# Shaping an antibody interface against the KorC repressor

The target is the KorC repressor protein from Halopseudomonas xinjiangensis.

Target sequence: MEIPPPYTPKQAYVPTVSLLPYDGGWQAPDREAVRAVLTKAKLDPRLASDFLGVSRKEVNRWTTGEGDVPFACWALLCWRAGVGFTEVWW

Starting antibody Fv, numbered sequentially along each chain: VH: EVQLVQSGPEVKKPGASIKVSCRASGYTFTDYATTWVRQAPGQGLEWMGWISLSIFARNSAQKFQGRVTMTTDTSTSTAYMEVRSLRSDDTAVYYCARMAVGARWANEPVYWGQGTLVTVSS VL: DIVMTQSPLSLPVTLGQPASISCRSSRGPRSRFGKIYVNWFQQRPGQSPRRLIHNVSNRDSGVPDRFSGSGSRTDFTLKISRVEAEDVGVYYCMQTLNFTLTFGQGTKVEIK

Folding the sequences together gives this model.
């Protein structure tokens, strides 16, 4: 087994079930996808709470996996980050 | 000019793994998804999966989930597809292709690599 | 999964004559906004596949106008108005929806 290079950036991939319409089989992403989308959107938990109109505590629950991100919040985060934006969502 | 150049043919034994490379040029690599399709000798085309850095997503056909891994190296504009635990029925030509767009729930291959023959035999 | 079924699987043709290939999907491949993502590919002997037609009827750049695509709902057709020697090969329909791709079995076109 090859040892990977120590500084290769790790790509966090968004599950495609989280990119479906809510009524089309949508499932909430895991914490790793939430963290990746927040990073791509250039949002820390404080900025995300302001953007979404939710508490920082709630955003932190999503990033730690203690709670699922709601669909509407996820769709807005993805839209801000340029992830999964398709004609299907709008 | 859009080009996808794949690694050369390989012969493997059952139980081994193979990692096929696909070097892209002539376009912004991160703007388009890359898909993998295989073709067993005398058989039709079989979709394996795709990877997109424009939306940080990937998807694989259910048949291959668990033993196929797709990755990229953006510094070299190269996509990789690895098949583990090879069996003789994995003998095929493996193609990479650039998809029409980076992000859309319906997407299709447009530009194809030359194919990589992988032969699995004892 | 959506299954794409082609007929015929083998199509011997005379040069200069028309050819027609059918493709049927097991479920309507129409997006909720009315778009249909059915494509046709050509694979000449010893070559990589090449897209001919996208979105049912739109011919790709550089594809001769003797190729045309049509269809609706679950039934799709590729036509070659006058077959030339260079048209020998295998033709595939392909449907994409919900981040997945499904090919038909292929139709082998040969000159008889």
């Amino acid at each position: 087994m090859e040892i990977p290079p120590p500084y290769t950036p790790k790509q966090a991939y968004v599950p495609t079930v989280s990119l479906l319409p809510y009524d089309g089989g949508w499932q909430a992403p895991d914490r790793e996808a939430v963290r990746a989308v927040l990073t791509k959107a250039k949002l820390d938990p404080r900025l995300a709470s302001d953007f979404l109109g939710v508490s920082r505590k709630e955003v932190n629950r999503w990033t730690t996996g203690e709670g699922d991100v709601p669909f509407a919040c996820w769709a807005l985060l993805c839209w801000r980050a340029g992830v999964g934006f398709t004609e299907v969502w709008w | 000019e859009v080009q996808l150049v794949q690694s050369g043919p390989e012969v493997k034994k059952p139980g081994a793994s193979i990692k096929v490379s696909c070097r892209a040029s002539g376009y912004t690599f991160t703007d388009y998804a890359t898909t993998w399709v295989r073709q067993a000798p005398g058989q039709g085309l079989e979709w394996m999966g795709w990877i997109s850095l424009s939306i940080f997503a990937r998807n694989s056909a259910q048949k291959f989930q668990g033993r196929v891994t797709m990755t990229t190296d953006t510094s070299t504009s190269t996509a990789y597809m690895e098949v583990r635990s090879l069996r003789s029925d994995d003998t095929a030509v493996y193609y990479c292709a650039r998809m029409a767009v980076g992000a859309r729930w319906a997407n299709e291959p447009v530009y194809w690599g030359q194919g990589t023959l992988v032969t699995v035999s004892s | 999964d959506i299954v794409m079924t082609q007929s015929p699987l083998s199509l011997p043709v005379t040069l200069g004559q028309p050819a027609s290939i059918s493709c049927r999907s097991s479920r309507g491949p129409r997006s909720r906004f009315g778009k249909i993502y059915v494509n046709w590919f050509q694979q000449r002997p010893g070559q990589s596949p090449r897209r001919l037609i996208h979105n049912v009827s739109n011919r790709d750049s550089g594809v001769p106008d003797r190729f045309s695509g049509s269809g609706s709902r679950t039934d799709f057709t590729l036509k070659i108005s006058r077959v030339e020697a260079e048209d020998v090969g295998v033709y595939y329909c392909m449907q994409t929806l919900n981040f997945t791709l499904t090919f038909g079995q292929g139709t082998k076109v040969e000159i008889k």

All structures and effects on binding described here come from computational prediction, not from laboratory measurement.

## CDR-H2 and the light-chain aromatics

Design 1 changes A to V at position H:57, R to K at H:58 and F to Y at L:33 (H: and L: mark the binder's heavy and light chains; target residues have no prefix). H:A57 grazes Y13, V14, T16 and L19, H:R58 rests against Y13, and L:F33 brushes W90. Per the model, these edits probably lower affinity for the target. No reliable binding pose emerges, so contacts cannot explain the loss. The starting design remains the running best.

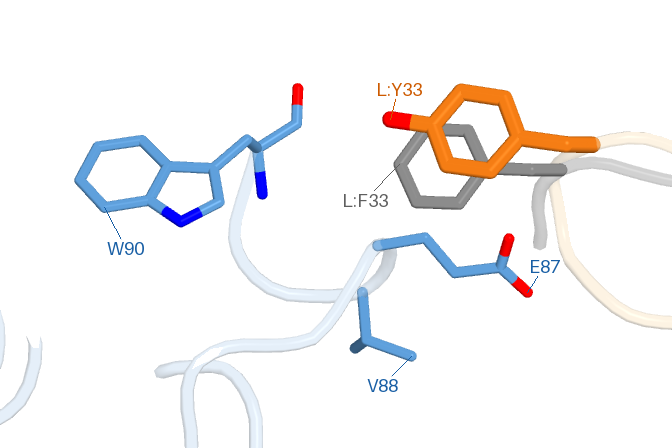
F to Y at L:33 near E87, V88 and W90, overlaid on the earlier pose, with the old side chain gray, the new one orange and target residues blue. The close-ups each come from a single predicted structure, whose polar contacts are dashed; the discussion ignores those that don't recur across predictions.

Design 2 changes L to F at position H:53 and F to Y at L:99. H:L53 lies against Y13, and L:F99 against T16, L19 and L20. The predicted interaction roughly keeps the strength of the running best, and neither edit is carried forward. H:F53 finds no stable contact, while L:Y99 gives up L20 but hydrogen-bonds to the L19 backbone. New contacts also appear at K40 and E87, so gains and losses may cancel.

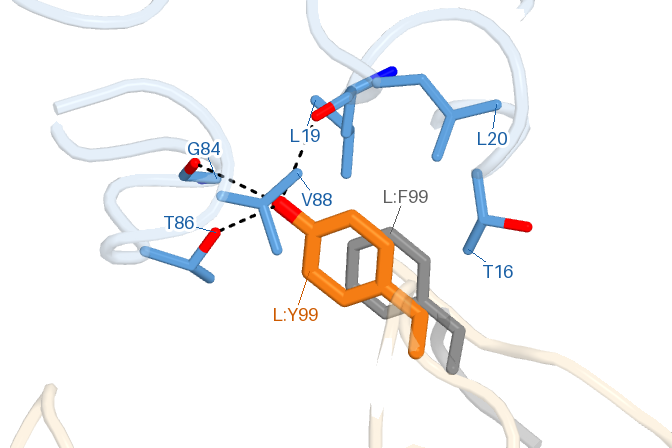
F to Y at L:99, with T16, L19 and L20.

Design 3 changes S to G at position H:54, A to I at H:57 and F to L at L:33. The old residues only skim the target, at G82, around V14 and at W90 respectively. In silico, affinity declines relative to the running best. The pose is uncertain, but both designs with a branched side chain at H:57 fare worse, which suggests limited room there.

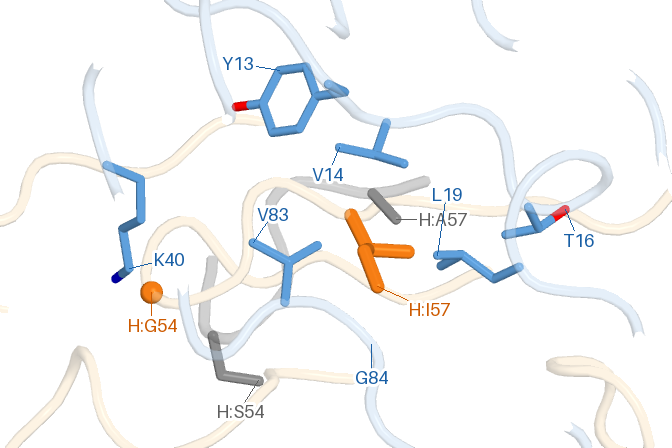
A to I at H:57 and S to G at H:54, with Y13, V14, T16 and K40.

Design 4 changes S to G at position H:54 and F to L at H:56. H:S54 grazes G82, while H:F56 leans on K40 and shares a backbone hydrogen bond with V14. Relative to the running best, the pair is predicted to be beneficial for binding. H:L56 keeps the V14 bond and nestles among A36, K40 and V83, the H:G54 backbone bonds to K40, and L:K35 gains a salt bridge with E87. Leucine may fit this largely aliphatic site better than a flat ring, although neither edit is tested alone. This design becomes the running best.

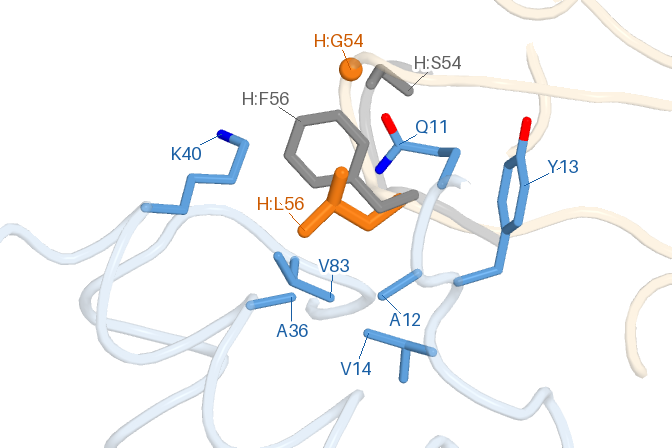
F to L at H:56 and S to G at H:54, with V14, A36, K40 and V83.

Design 5 changes I to P at position H:55, F to G at L:33 and F to Y at L:99. In the running best, H:I55 contacts V83 and W89, L:F33 contacts E87 and W90, and L:F99 covers T16, L19, L20 and W89. Per the model, these edits probably lower affinity sharply, and no dependable pose results. Design 2 tolerates the tyrosine, so suspicion falls on the proline, which constrains the backbone, and the glycine, which removes a ring.

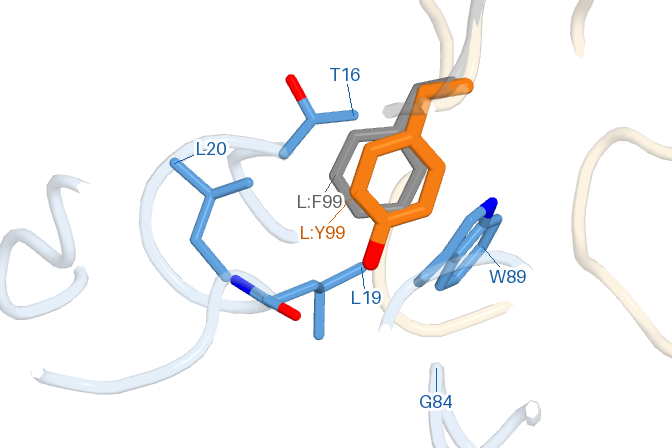
F to Y at L:99, overlaid on the earlier pose, with T16, L19, L20 and W89.

Design 6 changes G to N at position H:54, F to W at L:33 and G to I at L:34. H:G54 bonds to K40 through its backbone, L:F33 lies against E87 and W90, and L:G34 has no lasting contact. The predicted interaction gains a great deal of strength over the running best.

The pose shifts. H:N54 keeps the K40 bond, L:W33 both presses against W90 and pairs with its backbone, and L:I34 reaches P21 and W89. In CDR-H3, H:A103 and H:R104 gain backbone hydrogen bonds with T86. Added nonpolar burial and backbone pairing plausibly outweigh the loss of the L:K35 salt bridge and of the contact between L:R32 and P21. The three edits share the credit and join H:L56 in the new running best.

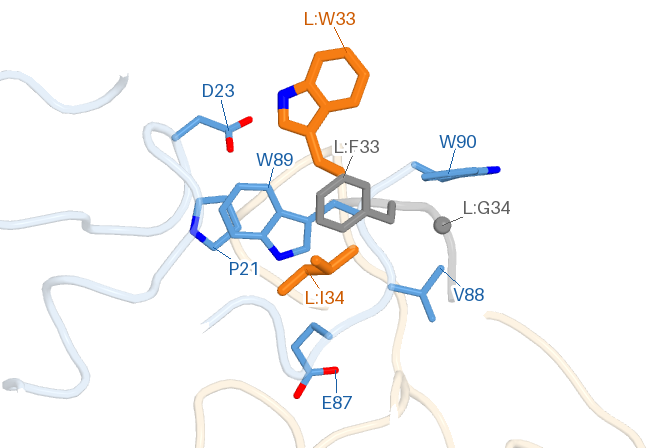
F to W at L:33 and G to I at L:34, with P21, W89 and W90, the old binder overlaid on the new pose.

## Around H:56 and the target's V14

Design 7 changes L to I at position H:56, N to D at H:59 and L to Y at L:97. H:L56 bonds to V14 and sits among A36, K40 and V83, while H:N59 and L:L97 merely brush T16 and E87 respectively. In silico, affinity declines steeply relative to the running best. H:I56 keeps V14 and A36 but loses K40 and V83, and L:Y97 makes no stable contact. H:D59 gains a hydrogen bond to T16, apparently too little to offset these changes and the loss of the CDR-H3 backbone bonds to T86.

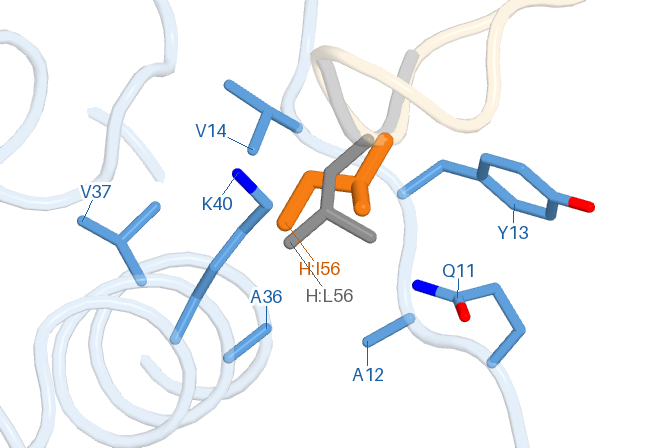
L to I at H:56, with V14, A36, V37 and K40.

Design 8 changes L to Q at position H:56, I to R at L:34 and F to W at L:99. H:L56 occupies the site by A36, L:I34 touches P21 and W89, and L:F99 touches T16, L19, L20 and T86. The combination is predicted to be highly detrimental to binding, relative to the running best. The binder cannot be placed with confidence. Polar groups on two nonpolar patches are a plausible cause, and the larger ring may add crowding.

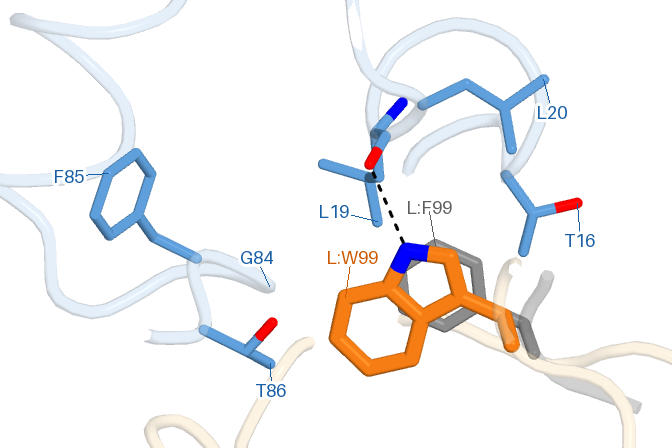
F to W at L:99, with T16, L19, L20 and T86.

Design 9 changes L to D at position H:56, R to T at H:104 and R to Y at L:32. H:L56 contacts A36, K40 and V83, H:R104 runs along F85, T86 and E87, and L:R32 forms a salt bridge with D23. Per the model, these edits probably lower affinity by a wide margin. There is no trustworthy pose to inspect, but putting a carboxylate in a nonpolar site while removing two engaged arginines is likely to be costly.

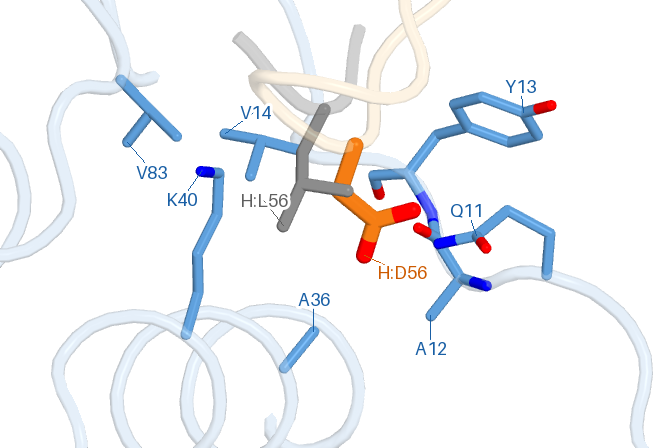
L to D at H:56, overlaid on the earlier pose, with V14, A36, K40 and V83.

Design 10 changes S to D at position H:52 and A to S at H:57. H:S52 has no regular partner on the target, and H:A57 lightly touches Y13, V14, T16 and L19. The modelled interaction loses much strength against the running best. H:S57 hydrogen-bonds to the V14 backbone and H:D52 still has no partner, while H:L53 leaves Q11 and Y13 and H:L56 leaves V83. The new charge may disturb the loop without touching the target itself.

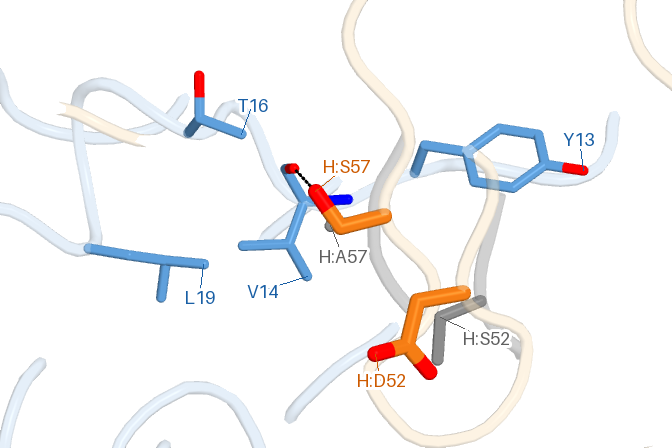
A to S at H:57 and S to D at H:52, with Y13, V14, T16 and L19.

Design 11 changes L to P at position H:56, A to L at H:103 and R to N at H:104. H:L56 fills its site beside A36, and both CDR-H3 residues pair with the T86 backbone. In silico, affinity falls far below that of the running best. H:P56 keeps the V14 bond but rests on Y13 instead, H:L103 loses steady contact, and H:N104 only skims V83, G84 and E87. Two anchoring regions seem to loosen at once.

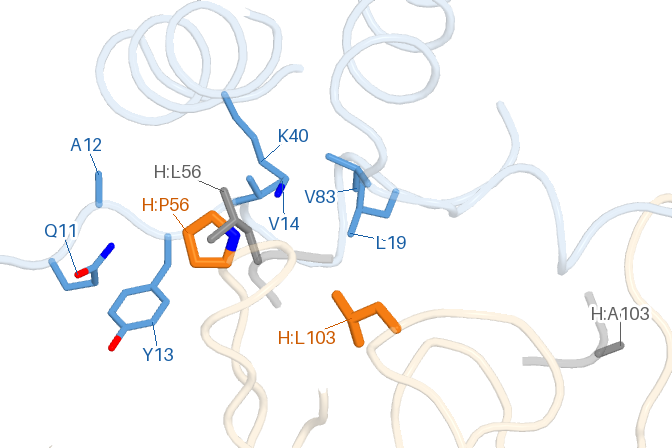
L to P at H:56 and A to L at H:103, with Y13, V14, K40 and V83.

Design 12 changes I to V at position H:51, L to K at H:56 and L to R at L:97. H:I51 lies against Y13, H:L56 against A36, K40 and V83, and L:L97 grazes E87. Relative to the running best, these edits are expected to be severely detrimental to binding. No clear pose emerges, although a lysine beside K40 could suffer both charge repulsion and the cost of shedding water.

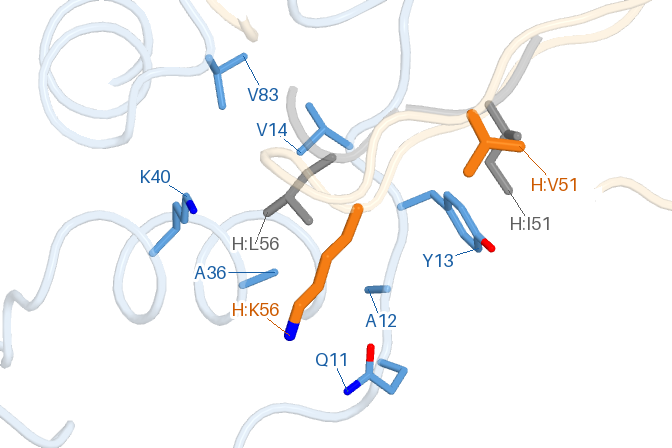
L to K at H:56 and I to V at H:51, with Y13, A36, K40 and V83.

## CDR-H3, CDR-L1 and their neighbors

Design 13 changes A to S at position H:57 and W to S at H:105. H:A57 brushes the surface around V14, and H:W105 rests on T86. Per the model, the pair probably leaves affinity about unchanged, and the running best stays.

H:S57 again bonds to the V14 backbone, and H:S105 hydrogen-bonds to E87. H:A103 moves its backbone bond from T86 to E87, and H:R104 adds a bond to T86. These polar gains may balance lost packing, including that of H:I55 and H:L56 on V83. Since H:S57 is tolerated here, H:D52 becomes the likelier culprit in design 10.

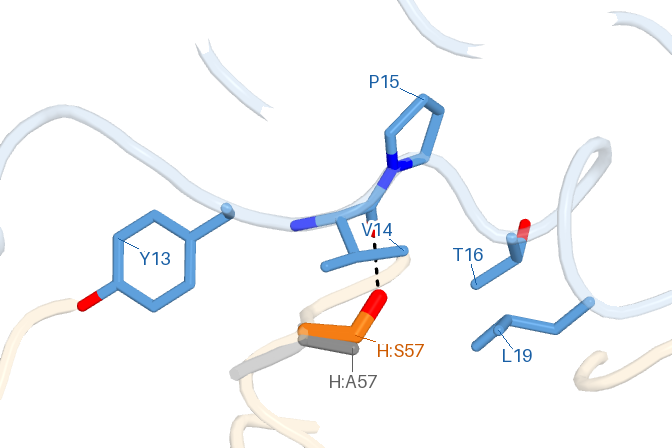
A to S at H:57, with Y13, V14, P15 and T16.

Design 14 changes N to Q at position H:59 and W to I at L:33. H:N59 just reaches T16, while L:W33 holds W90 by packing and a backbone bond. The computed interaction is much weaker than that of the running best. H:Q59 gains a hydrogen bond to T16, and L:I33 still touches W90 but loses the backbone bond. Heavy-chain contacts with A36, V83 and T86 also drop away, so the broad indole may help seat the whole binder.

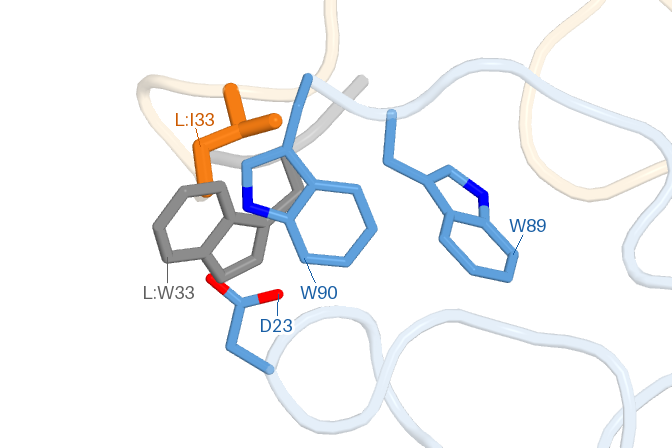
W to I at L:33, with D23, W89 and W90.

Design 15 changes G to L at position H:102, R to W at L:30 and L to F at L:97. H:G102 skims T86 and E87, L:R30 lies against G24, and L:L97 brushes E87. In silico, affinity declines greatly relative to the running best. L:W30 stays on G24 and adds a bond to its backbone, but neither H:L102 nor L:F97 engages the target steadily. H:A103 and H:R104 lose their backbone bonds to T86, perhaps because added bulk displaces CDR-H3.

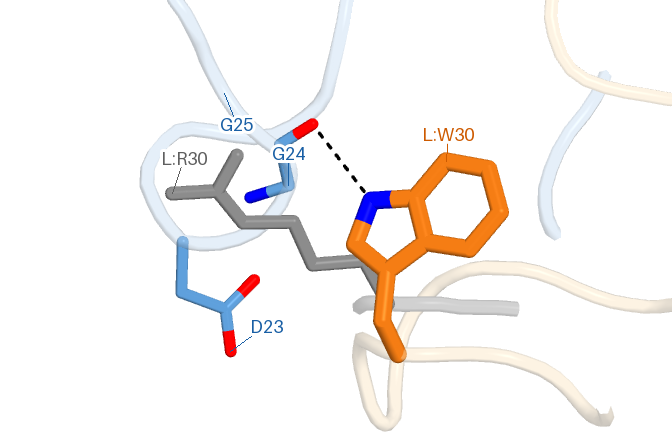
R to W at L:30, with D23, G24 and G25.

Design 16 changes R to M at position L:32, Y to H at L:37 and L to E at L:97. L:R32 holds D23 by a salt bridge and a backbone hydrogen bond, L:Y37 contacts V88, and L:L97 grazes E87. The set is predicted to be strongly detrimental to binding, relative to the running best. L:M32 retains only the backbone bond, the other two lose contact, and some CDR-H2 packing disappears. A more negative light chain probably suits the acidic D23 and E87 poorly.

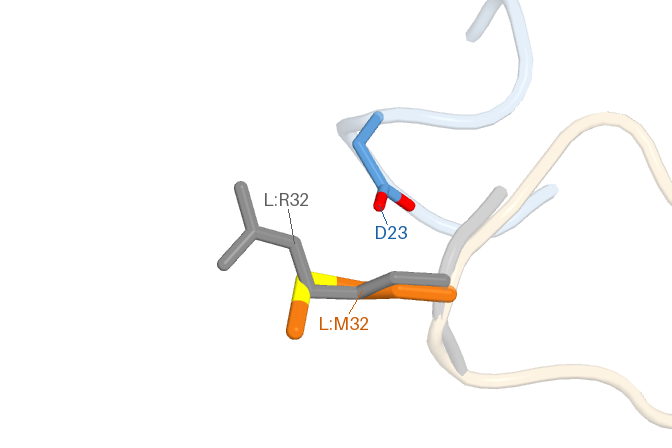
R to M at L:32, with D23.

Design 17 changes W to Y at position H:105 and S to K at L:31. H:W105 rests on T86, while L:S31 tucks against P21 and hydrogen-bonds to D23. Per the model, these edits probably lower affinity substantially. H:Y105 still touches T86, and L:K31 forms a salt bridge with D23 but leaves P21. H:A103 and H:R104 again lose their backbone bonds to T86, which may cost more than the new charge pair provides.

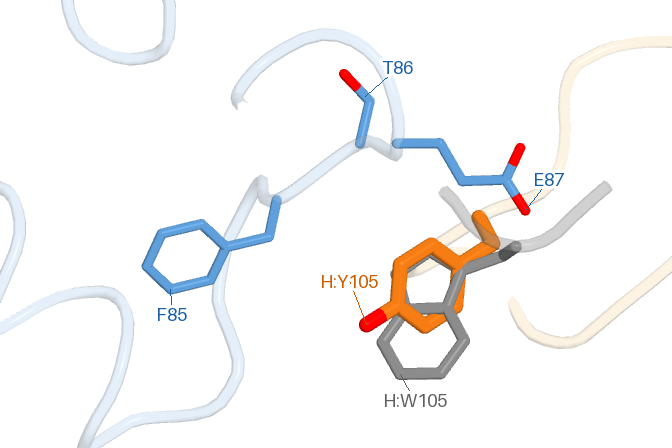
W to Y at H:105, with F85, T86 and E87.

## The whole interface

The overall best is design 6, which carries S to N at H:54, F to L at H:56, F to W at L:33 and G to I at L:34. It is predicted to bind far better than the start, and its modelled interface is moderately confident.

Its sequence: VH: EVQLVQSGPEVKKPGASIKVSCRASGYTFTDYATTWVRQAPGQGLEWMGWISLNILARNSAQKFQGRVTMTTDTSTSTAYMEVRSLRSDDTAVYYCARMAVGARWANEPVYWGQGTLVTVSS VL: DIVMTQSPLSLPVTLGQPASISCRSSRGPRSRWIKIYVNWFQQRPGQSPRRLIHNVSNRDSGVPDRFSGSGSRTDFTLKISRVEAEDVGVYYCMQTLNFTLTFGQGTKVEIK

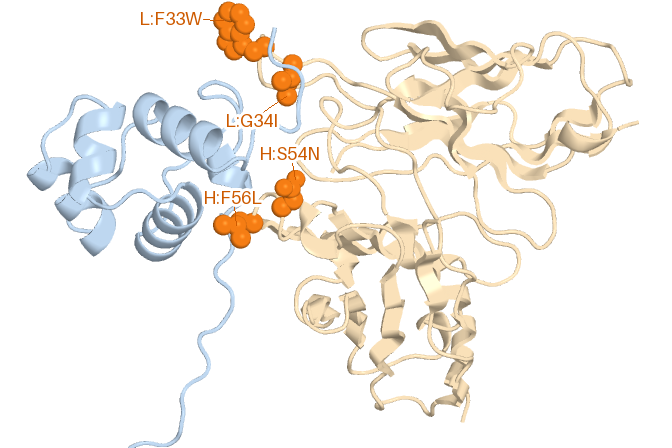
The final complex, with the target pale blue, the binder pale orange and side chains that differ from the start as orange spheres.

In CDR-H2, the predictions favor leucine at H:56, bonded to the V14 backbone and seated among A36, K40 and V83, with H:I51, H:L53 and H:R58 against Y13 and a small residue at H:57. In the light chain, they favor tryptophan at L:33 against W90, a nonpolar side chain at L:34 against P21 and W89, and phenylalanine or perhaps tyrosine at L:99. A small hydrogen-bonding residue at L:31 and arginine at L:32 suit D23. In CDR-H3, they favor keeping H:R104 paired with the T86 backbone, a bond lost in several of the poorest designs.

The predictions disfavor polar or charged residues at H:56, branching at H:57, aspartate at H:52, nonaromatic residues at L:33 and bulk at H:102. Because every design combines edits, each preference is an inference. Across these models, an extra hydrogen bond or salt bridge seldom pays when existing packing and backbone pairing are lost along with it.